# Reading a minibinder's interface with a DRTGG domain

A helical tyrosine, ringed by binder side chains, marks this site on a DRTGG domain-containing protein from Bacillota. All structures and binding effects described here are computed, and none is measured.

Target: MVVNDLITILKGRCIASDSKINREIQYVFCCDTLKVVDDKASSDYAWVNSNVDKTSIDLAVKKSLSCIVIPYDITIEEDVIKYAEQNEIPIVSTGYCSYKVCSKIYEAFKERT

Starting binder: QIIFVSENADEVFEALLDILDEKNFYLTFMDIDPNANLAIVFFELDGKSGAIAVKGNYIGLYADDDDEEVLEEILEELEDEDDDDDEFFEIFTN

A model of the two together, with the target as the first chain:
């Protein structure tokens, strides 16, 4: 599964770093507690985050995350979008709520096994 | 805690997620690892919190000791959706 697959699965759009939508995703997690992300997340992770800021982008770079997913069409600041572009972190936005994001991704993973 | 055993664990998990959404629970944590055939979700509403964990055909529904009533509410919604099915699940509470 790559970032571009999430755009299709989640009926979403790429709002940052669309040149990186072929990055691999093997795991998906959601957590708003940055320490937990720092402890558990690593490469090949997609991070579902409803409160994306520049600190979130820094952490995504530190952990080499594959992308960030924003649920419920939450709007983020333009300077955060530009910061993600500069750091080459893809951001996928979707209208789905966090539970539907979980359900759609779980279904997609089960279909690939 | 409530533990389910079902040949249709994936459908039960998705139904549980739909129930959480309908009841406006907040998703506080999610981890999906398809290689381990494992999914875990933590949720909360009004200071009450719990978790769903799926491993193979087993589904666990958990809550903090003070919040076990939330599990019964969720289970009642799940049972109402499956009244006419031949699906079965075993309930074990602590």
């Amino acid at each position: 599964m790559v970032v571009n697959d999430l755009i299709t699965i989640l009926k979403g759009r790429c709002i940052a770093s669309d040149s990186k939508i072929n990055r691999e995703i093997q795991y998906v997690f959601c957590c708003d507690t940055l320490k937990v992300v720092d402890d558990k997340a690593s490469s090949d992770y997609a991070w579902v985050n409803s409160n994306v800021d520049k600190t979130s982008i820094d952490l995504a770079v530190k952990k080499s995350l594959s992308c960030i997913v924003i649920p419920y069409d939450i709007t983020i600041e333009e300077d955060v979008i530009k910061y993600a572009e500069q750091n080459e972190i893809p951001i996928v936005s979707t209208g789905y709520c966090s539970y539907k994001v979980c359900s759609k991704i779980y279904e997609a993973f089960k279909e690939r096994t | 805690q409530i533990i389910f055993v079902s040949e249709n664990a994936d459908e039960v998990f998705e139904a549980l997620l739909d129930i959480l959404d309908e009841k406006n629970f907040y998703l506080t944590f999610m981890d999906i690892d398809p290689n381990a055939n494992l999914a875990i979700v933590f949720f909360e509403l009004d200071g009450k919190s719990g978790a769903i964990a799926v491993k193979g055909n087993y589904i666990g529904l958990y809550a903090d000791d003070d919040d076990e009533e939330v599990l019964e509410e969720i289970l009642e919604e799940l049972e109402d959706e499956d009244d006419d099915d031949d699906e079965f699940f075993e309930i074990f509470t602590n």

The 94-residue binder lays its first helix against a target helix and pairs its second strand with a target strand. Each candidate makes substitutions in the working design, the best binder so far, and is compared with it.

## The first helix and the loop beyond

With D to F at position 10, would the binder lose its grip?

Prediction: No, its grip stays about the same. In the first helix, aspartate hydrogen-bonds to target Y106 and forms a salt bridge with target K110. Phenylalanine instead packs against target Y106 and E107, perhaps an even trade. The working design keeps D10.

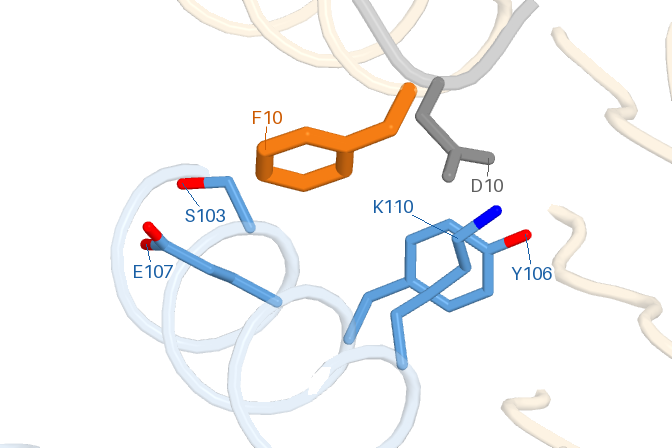
D to F at position 10 near target Y106, E107 and K110, with the old side chain gray, the new one orange and target residues blue. These views use one predicted model apiece and draw its polar contacts as dashes; the text follows the consensus of the predictions, so the two can differ.

Do L to V at position 20 and F to I at position 25 make the association less stable?

Prediction: Yes, it becomes less stable. Valine still touches target Y99 from the helix, and loop position 25, previously barely in contact, gains a backbone hydrogen bond to it. Smaller side chains may cover the ring less well, but neither substitution can be singled out. Both are dropped.

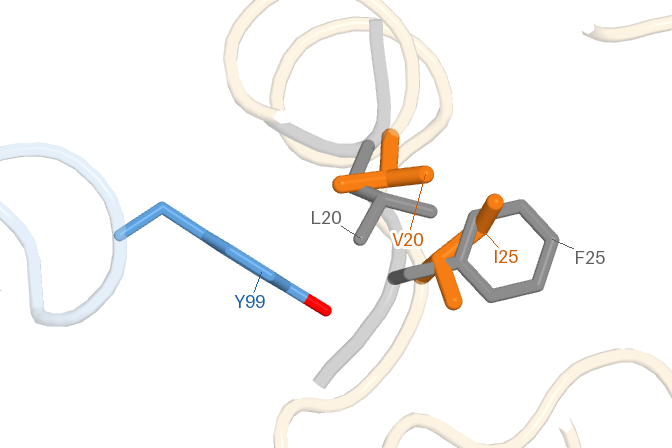
L to V at position 20 and F to I at position 25, beside target Y99.

After L to F at position 17, does binding go down?

Prediction: Yes, sharply. This helical leucine nestles among target Y99, C102 and S103. With phenylalanine, no reliable complex emerges, suggesting that the rigid ring is too bulky here. L17 stays.

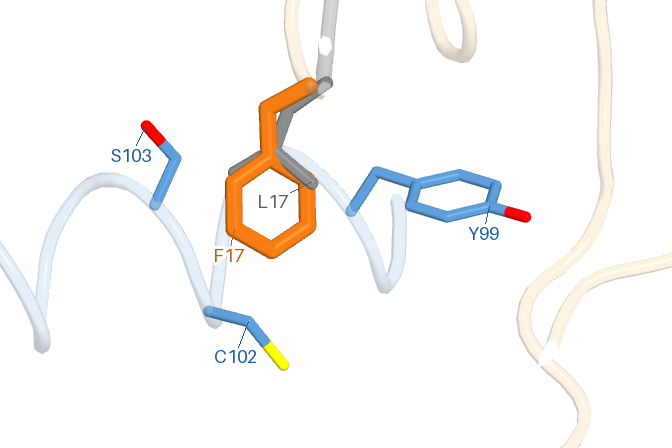
L to F at position 17, with target Y99, C102 and S103.

Should F to G at position 13 with D to R at position 21 leave binding intact, or change it?

Prediction: Change it, much for the worse. The original helix residues lie against target Y106 and Y99, respectively, and the candidate has no dependable placement. Glycine may weaken the helix, while arginine may be repelled by target K100. Either could be responsible, and neither is kept.

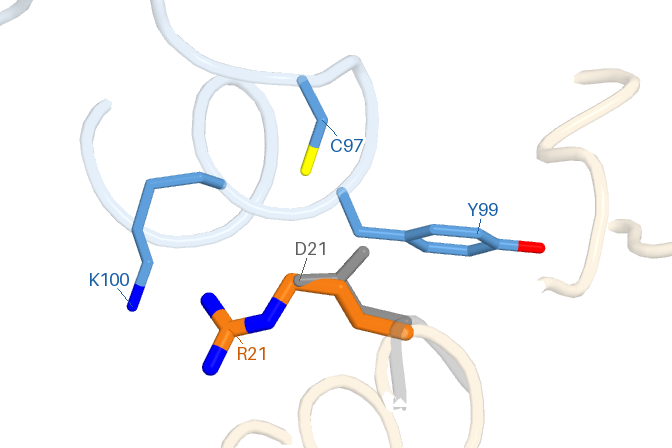
D to R at position 21, overlaid on the earlier design's pose near target C97, Y99 and K100.

Would D to N at position 10 loosen the binder's hold?

Prediction: No, the hold is about the same. Neutral asparagine gives up the hydrogen bond and salt bridge, only grazing target Y106 and K110. As with phenylalanine, those bonds appear dispensable. The working design is unchanged.

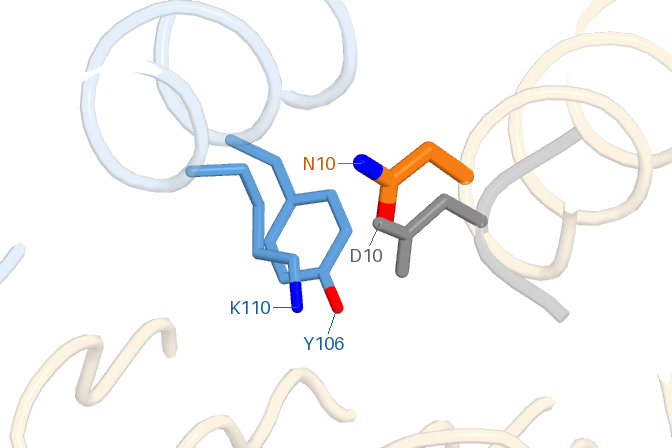
D to N at position 10, beside target Y106 and K110.

## The third strand and the loop before it

Does N to E at position 35 destabilize the complex?

Prediction: No, stability is similar. The loop asparagine hardly reaches target Q26 and Y27, whereas glutamate hydrogen-bonds to Y27. Competition with water may make such a bond worth little. N35 remains.

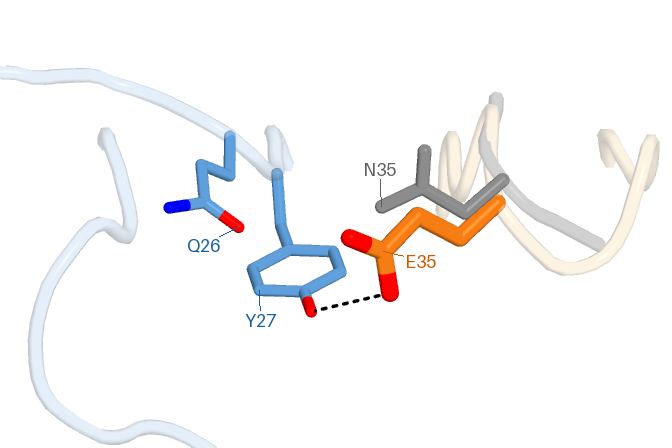
N to E at position 35, near target Q26 and Y27.

Does binding fall after V to F at position 41?

Prediction: Yes, it falls. This third-strand valine only brushes target Y99 and C102, and the phenylalanine candidate finds no convincing fit. Light contact apparently does not guarantee room for a ring. V41 is retained.

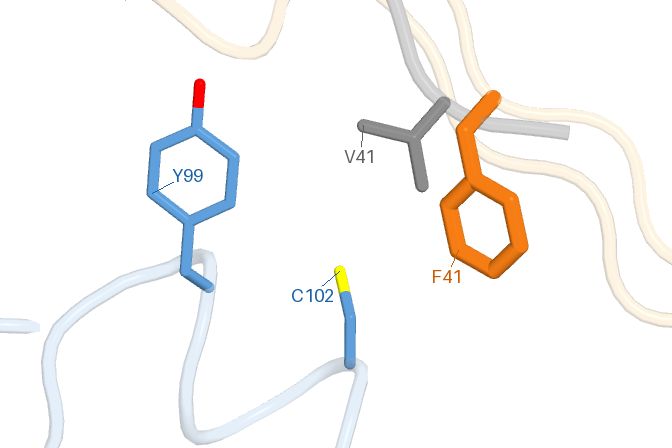
V to F at position 41, near target Y99 and C102.

## Across the helix and sheet

Should L to E at position 20 preserve binding, or alter it?

Prediction: Alter it, greatly for the worse. Leucine gives target Y99 a nonpolar partner, and with glutamate the binder's placement becomes uncertain. Pressing a carboxylate against that ring probably costs it favorable contact with water. L20 stays.

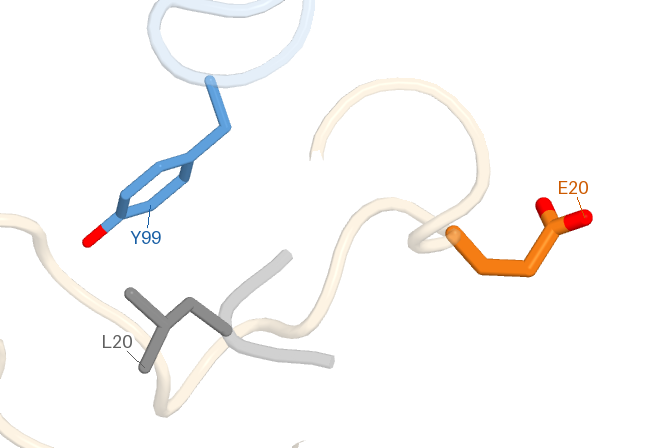
L to E at position 20, overlaid on the earlier design's pose beside target Y99.

If F to E at position 29 were made, would the grip loosen?

Prediction: No, it tightens greatly. In the second strand, phenylalanine packs against target F29, C31 and K40. Glutamate still touches target F29 and forms a salt bridge with K40. Elsewhere, binder E14 pairs with target K100, while binder D10 and F13 lose contact with target Y106. A flexible, polar side chain may suit this spot better than a ring, though the gain cannot be pinned on any one contact. This candidate becomes the working design.

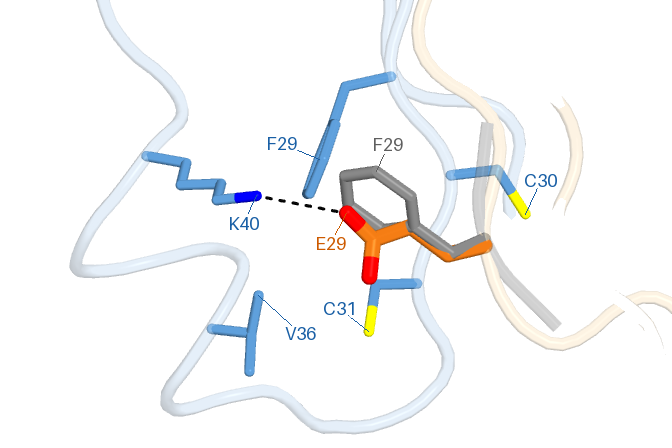
F to E at position 29, with target F29, C30, C31 and K40.

Does L to V at position 17 make the association less stable?

Prediction: Yes, far less stable. Valine keeps contact with target Y99 but no longer reaches C102 or S103. Since the larger phenylalanine also fares badly, this space seems closely matched to leucine, which stays.

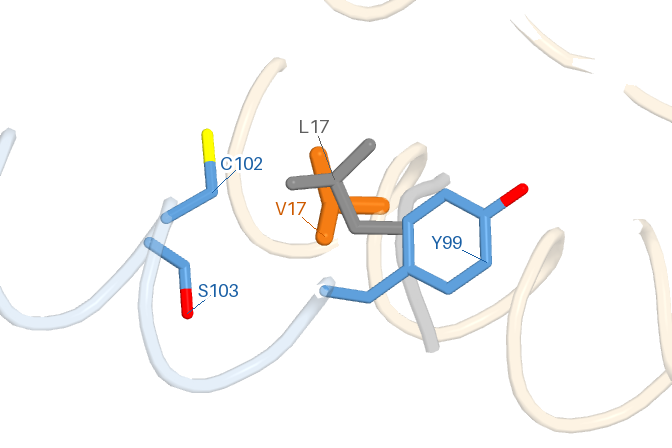
L to V at position 17, with target Y99, C102 and S103.

After L to H at position 20 and G to Y at position 56, does binding decline?

Prediction: Yes, steeply, and no trustworthy arrangement emerges. Histidine puts a more polar group where leucine meets target Y99. Tyrosine adds bulk to a loop that barely reaches target Y106 and K110. Their effects cannot be separated, and both are discarded.

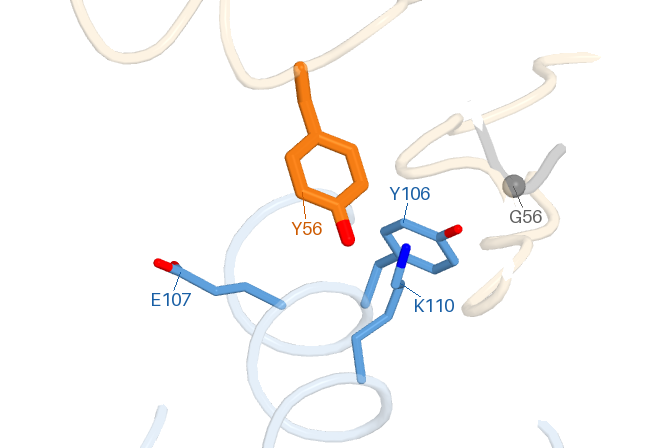
G to Y at position 56, overlaid on the earlier design's pose near target Y106, E107 and K110.

## The strands and their adjoining loops

Should D to L at position 31 with V to Y at position 54 leave binding as it is?

Prediction: No, it becomes much worse. The second-strand aspartate rests against target F29, and the fourth-strand valine against target Y106. The candidate has no credible bound position. Tyrosine may crowd Y106, but leucine could also contribute. Neither is carried forward.

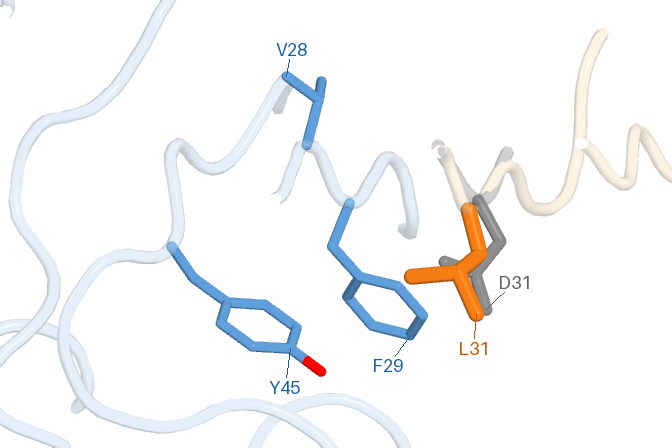
D to L at position 31, near target V28, F29 and Y45.

Would A to L at position 39 weaken the binder's hold?

Prediction: Yes, greatly. Both side chains touch target Y106 from the third strand. With leucine, however, binder L17 loses target C102, and binder E14 loses its salt bridge to target K100. The extra bulk may wedge the surfaces apart. A39 is kept.

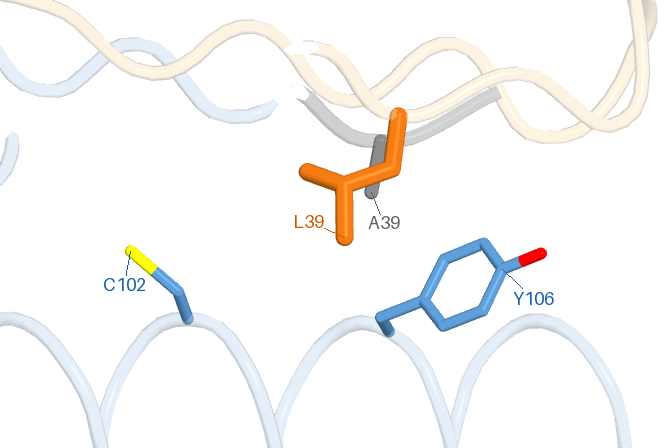
A to L at position 39, with target C102 and Y106.

Do L to A at position 27 and D to E at position 31 destabilize the complex?

Prediction: Yes, severely. In the second strand, leucine packs against target C30, S98 and Y99, whereas alanine keeps only the Y99 contact and backbone hydrogen bond. Glutamate touches target F29 as aspartate does. Lost leucine packing is a plausible cause, though it is not tested alone. Both substitutions are dropped.

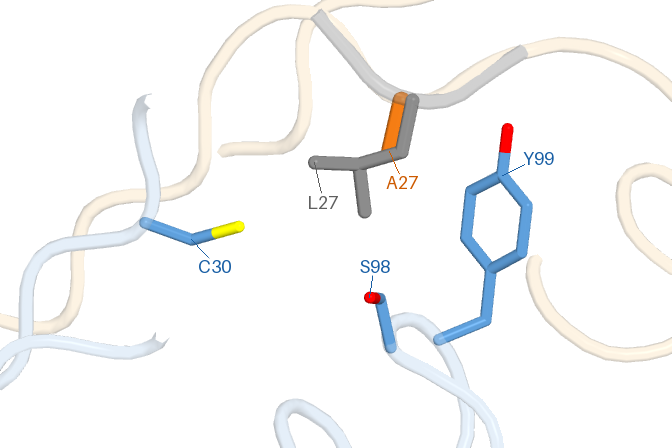
L to A at position 27, with target C30, S98 and Y99.

After P to G at position 34 and L to K at position 38, does binding go down?

Prediction: No, it goes up. The loop proline packs against target Q26 and F109, while glycine makes a backbone-to-backbone hydrogen bond with Q26. Glycine's flexibility and free backbone NH may help extend the strand pairing. At third-strand position 38, lysine, like leucine, scarcely meets target Y106. The credit cannot be divided, and both join E29 in the working design.

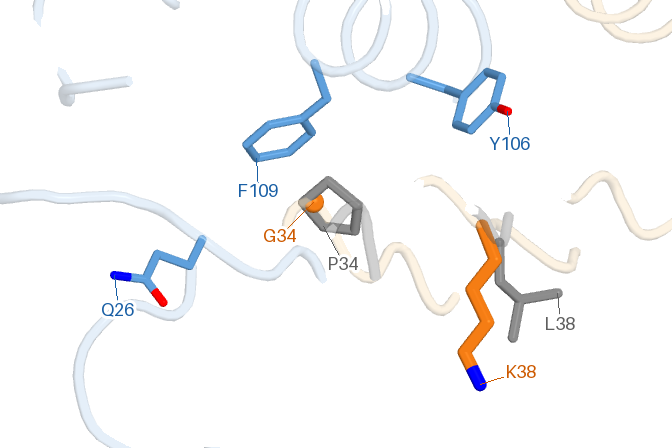
P to G at position 34 and L to K at position 38, near target Q26, Y106 and F109.

Should S to A at position 6 with A to L at position 39 leave binding intact, or change it?

Prediction: Change it, much for the worse. Loop position 6 has no lasting target contact either way. Leucine again meets target Y106, while binder D10 loses that tyrosine and binder E14 loses target S103. The earlier result for leucine alone points to crowding at position 39. Neither substitution is kept.

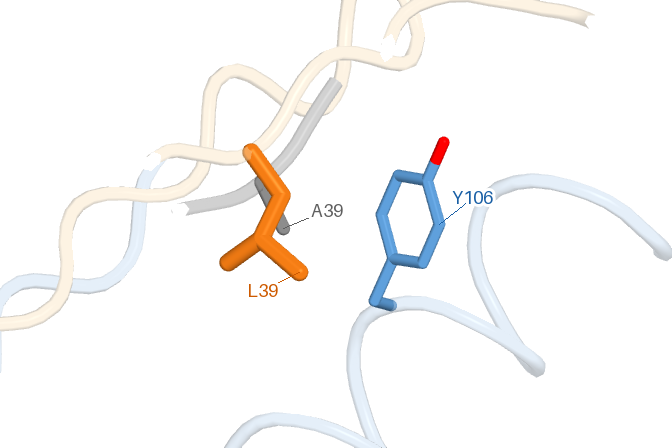
A to L at position 39, beside target Y106.

With E to K at position 29, would the binder lose its grip?

Prediction: No, its grip is about the same. Lysine still packs against target F29 but forms no salt bridge with target K40. That bridge therefore seems unnecessary, and the earlier gain more likely reflects replacing phenylalanine with a flexible, polar side chain. E29 stays.

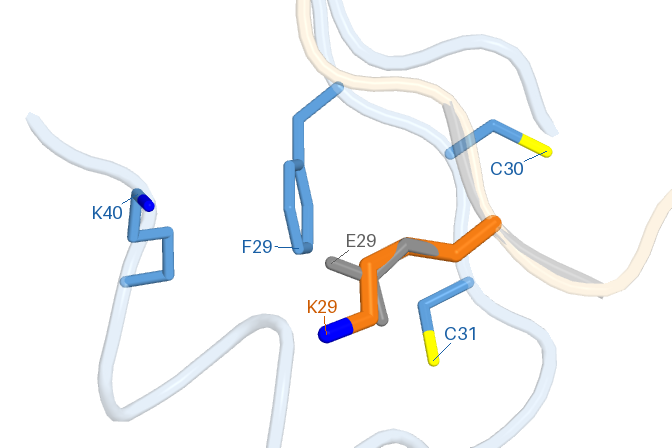
E to K at position 29, with target F29, C30, C31 and K40.

## What this target wants

The best design combines F to E at position 29, P to G at position 34 and L to K at position 38, and is predicted to bind far better than the start.

Final binder: QIIFVSENADEVFEALLDILDEKNFYLTEMDIDGNANKAIVFFELDGKSGAIAVKGNYIGLYADDDDEEVLEEILEELEDEDDDDDEFFEIFTN

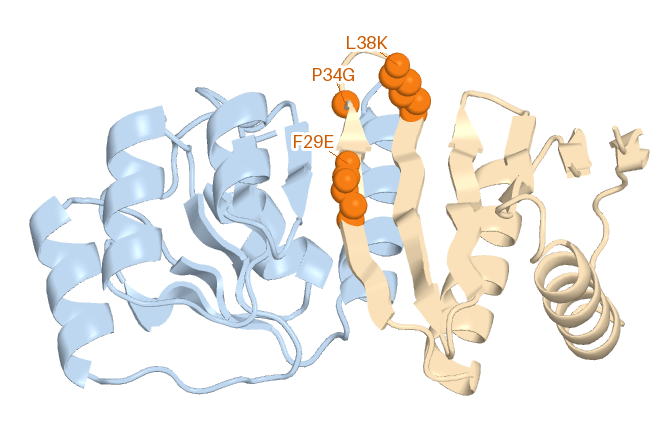
The final complex, with the target pale blue, the binder pale orange and side chains that differ from the start as orange spheres.

The predictions favor closely fitted nonpolar packing on the target helix. Binder L17 and L20 cover target Y99, with L17 also reaching C102 and S103. Binder L27 and F13 add packing, although they are tested only in paired substitutions. Binder M30 and I32 pair their backbones with target C30 and V28, and G34, favored together with K38, extends the pairing to target Q26.

On the binder, the predictions favor a long, polar side chain of either charge at position 29, alanine at 39 and valine at 41. Positions 10 and 35 tolerate the substitutions tried, and individual polar bonds there seem to matter little. They argue against resizing L17, placing an acid at 20, restoring phenylalanine at 29, or adding bulk at 39 or 41.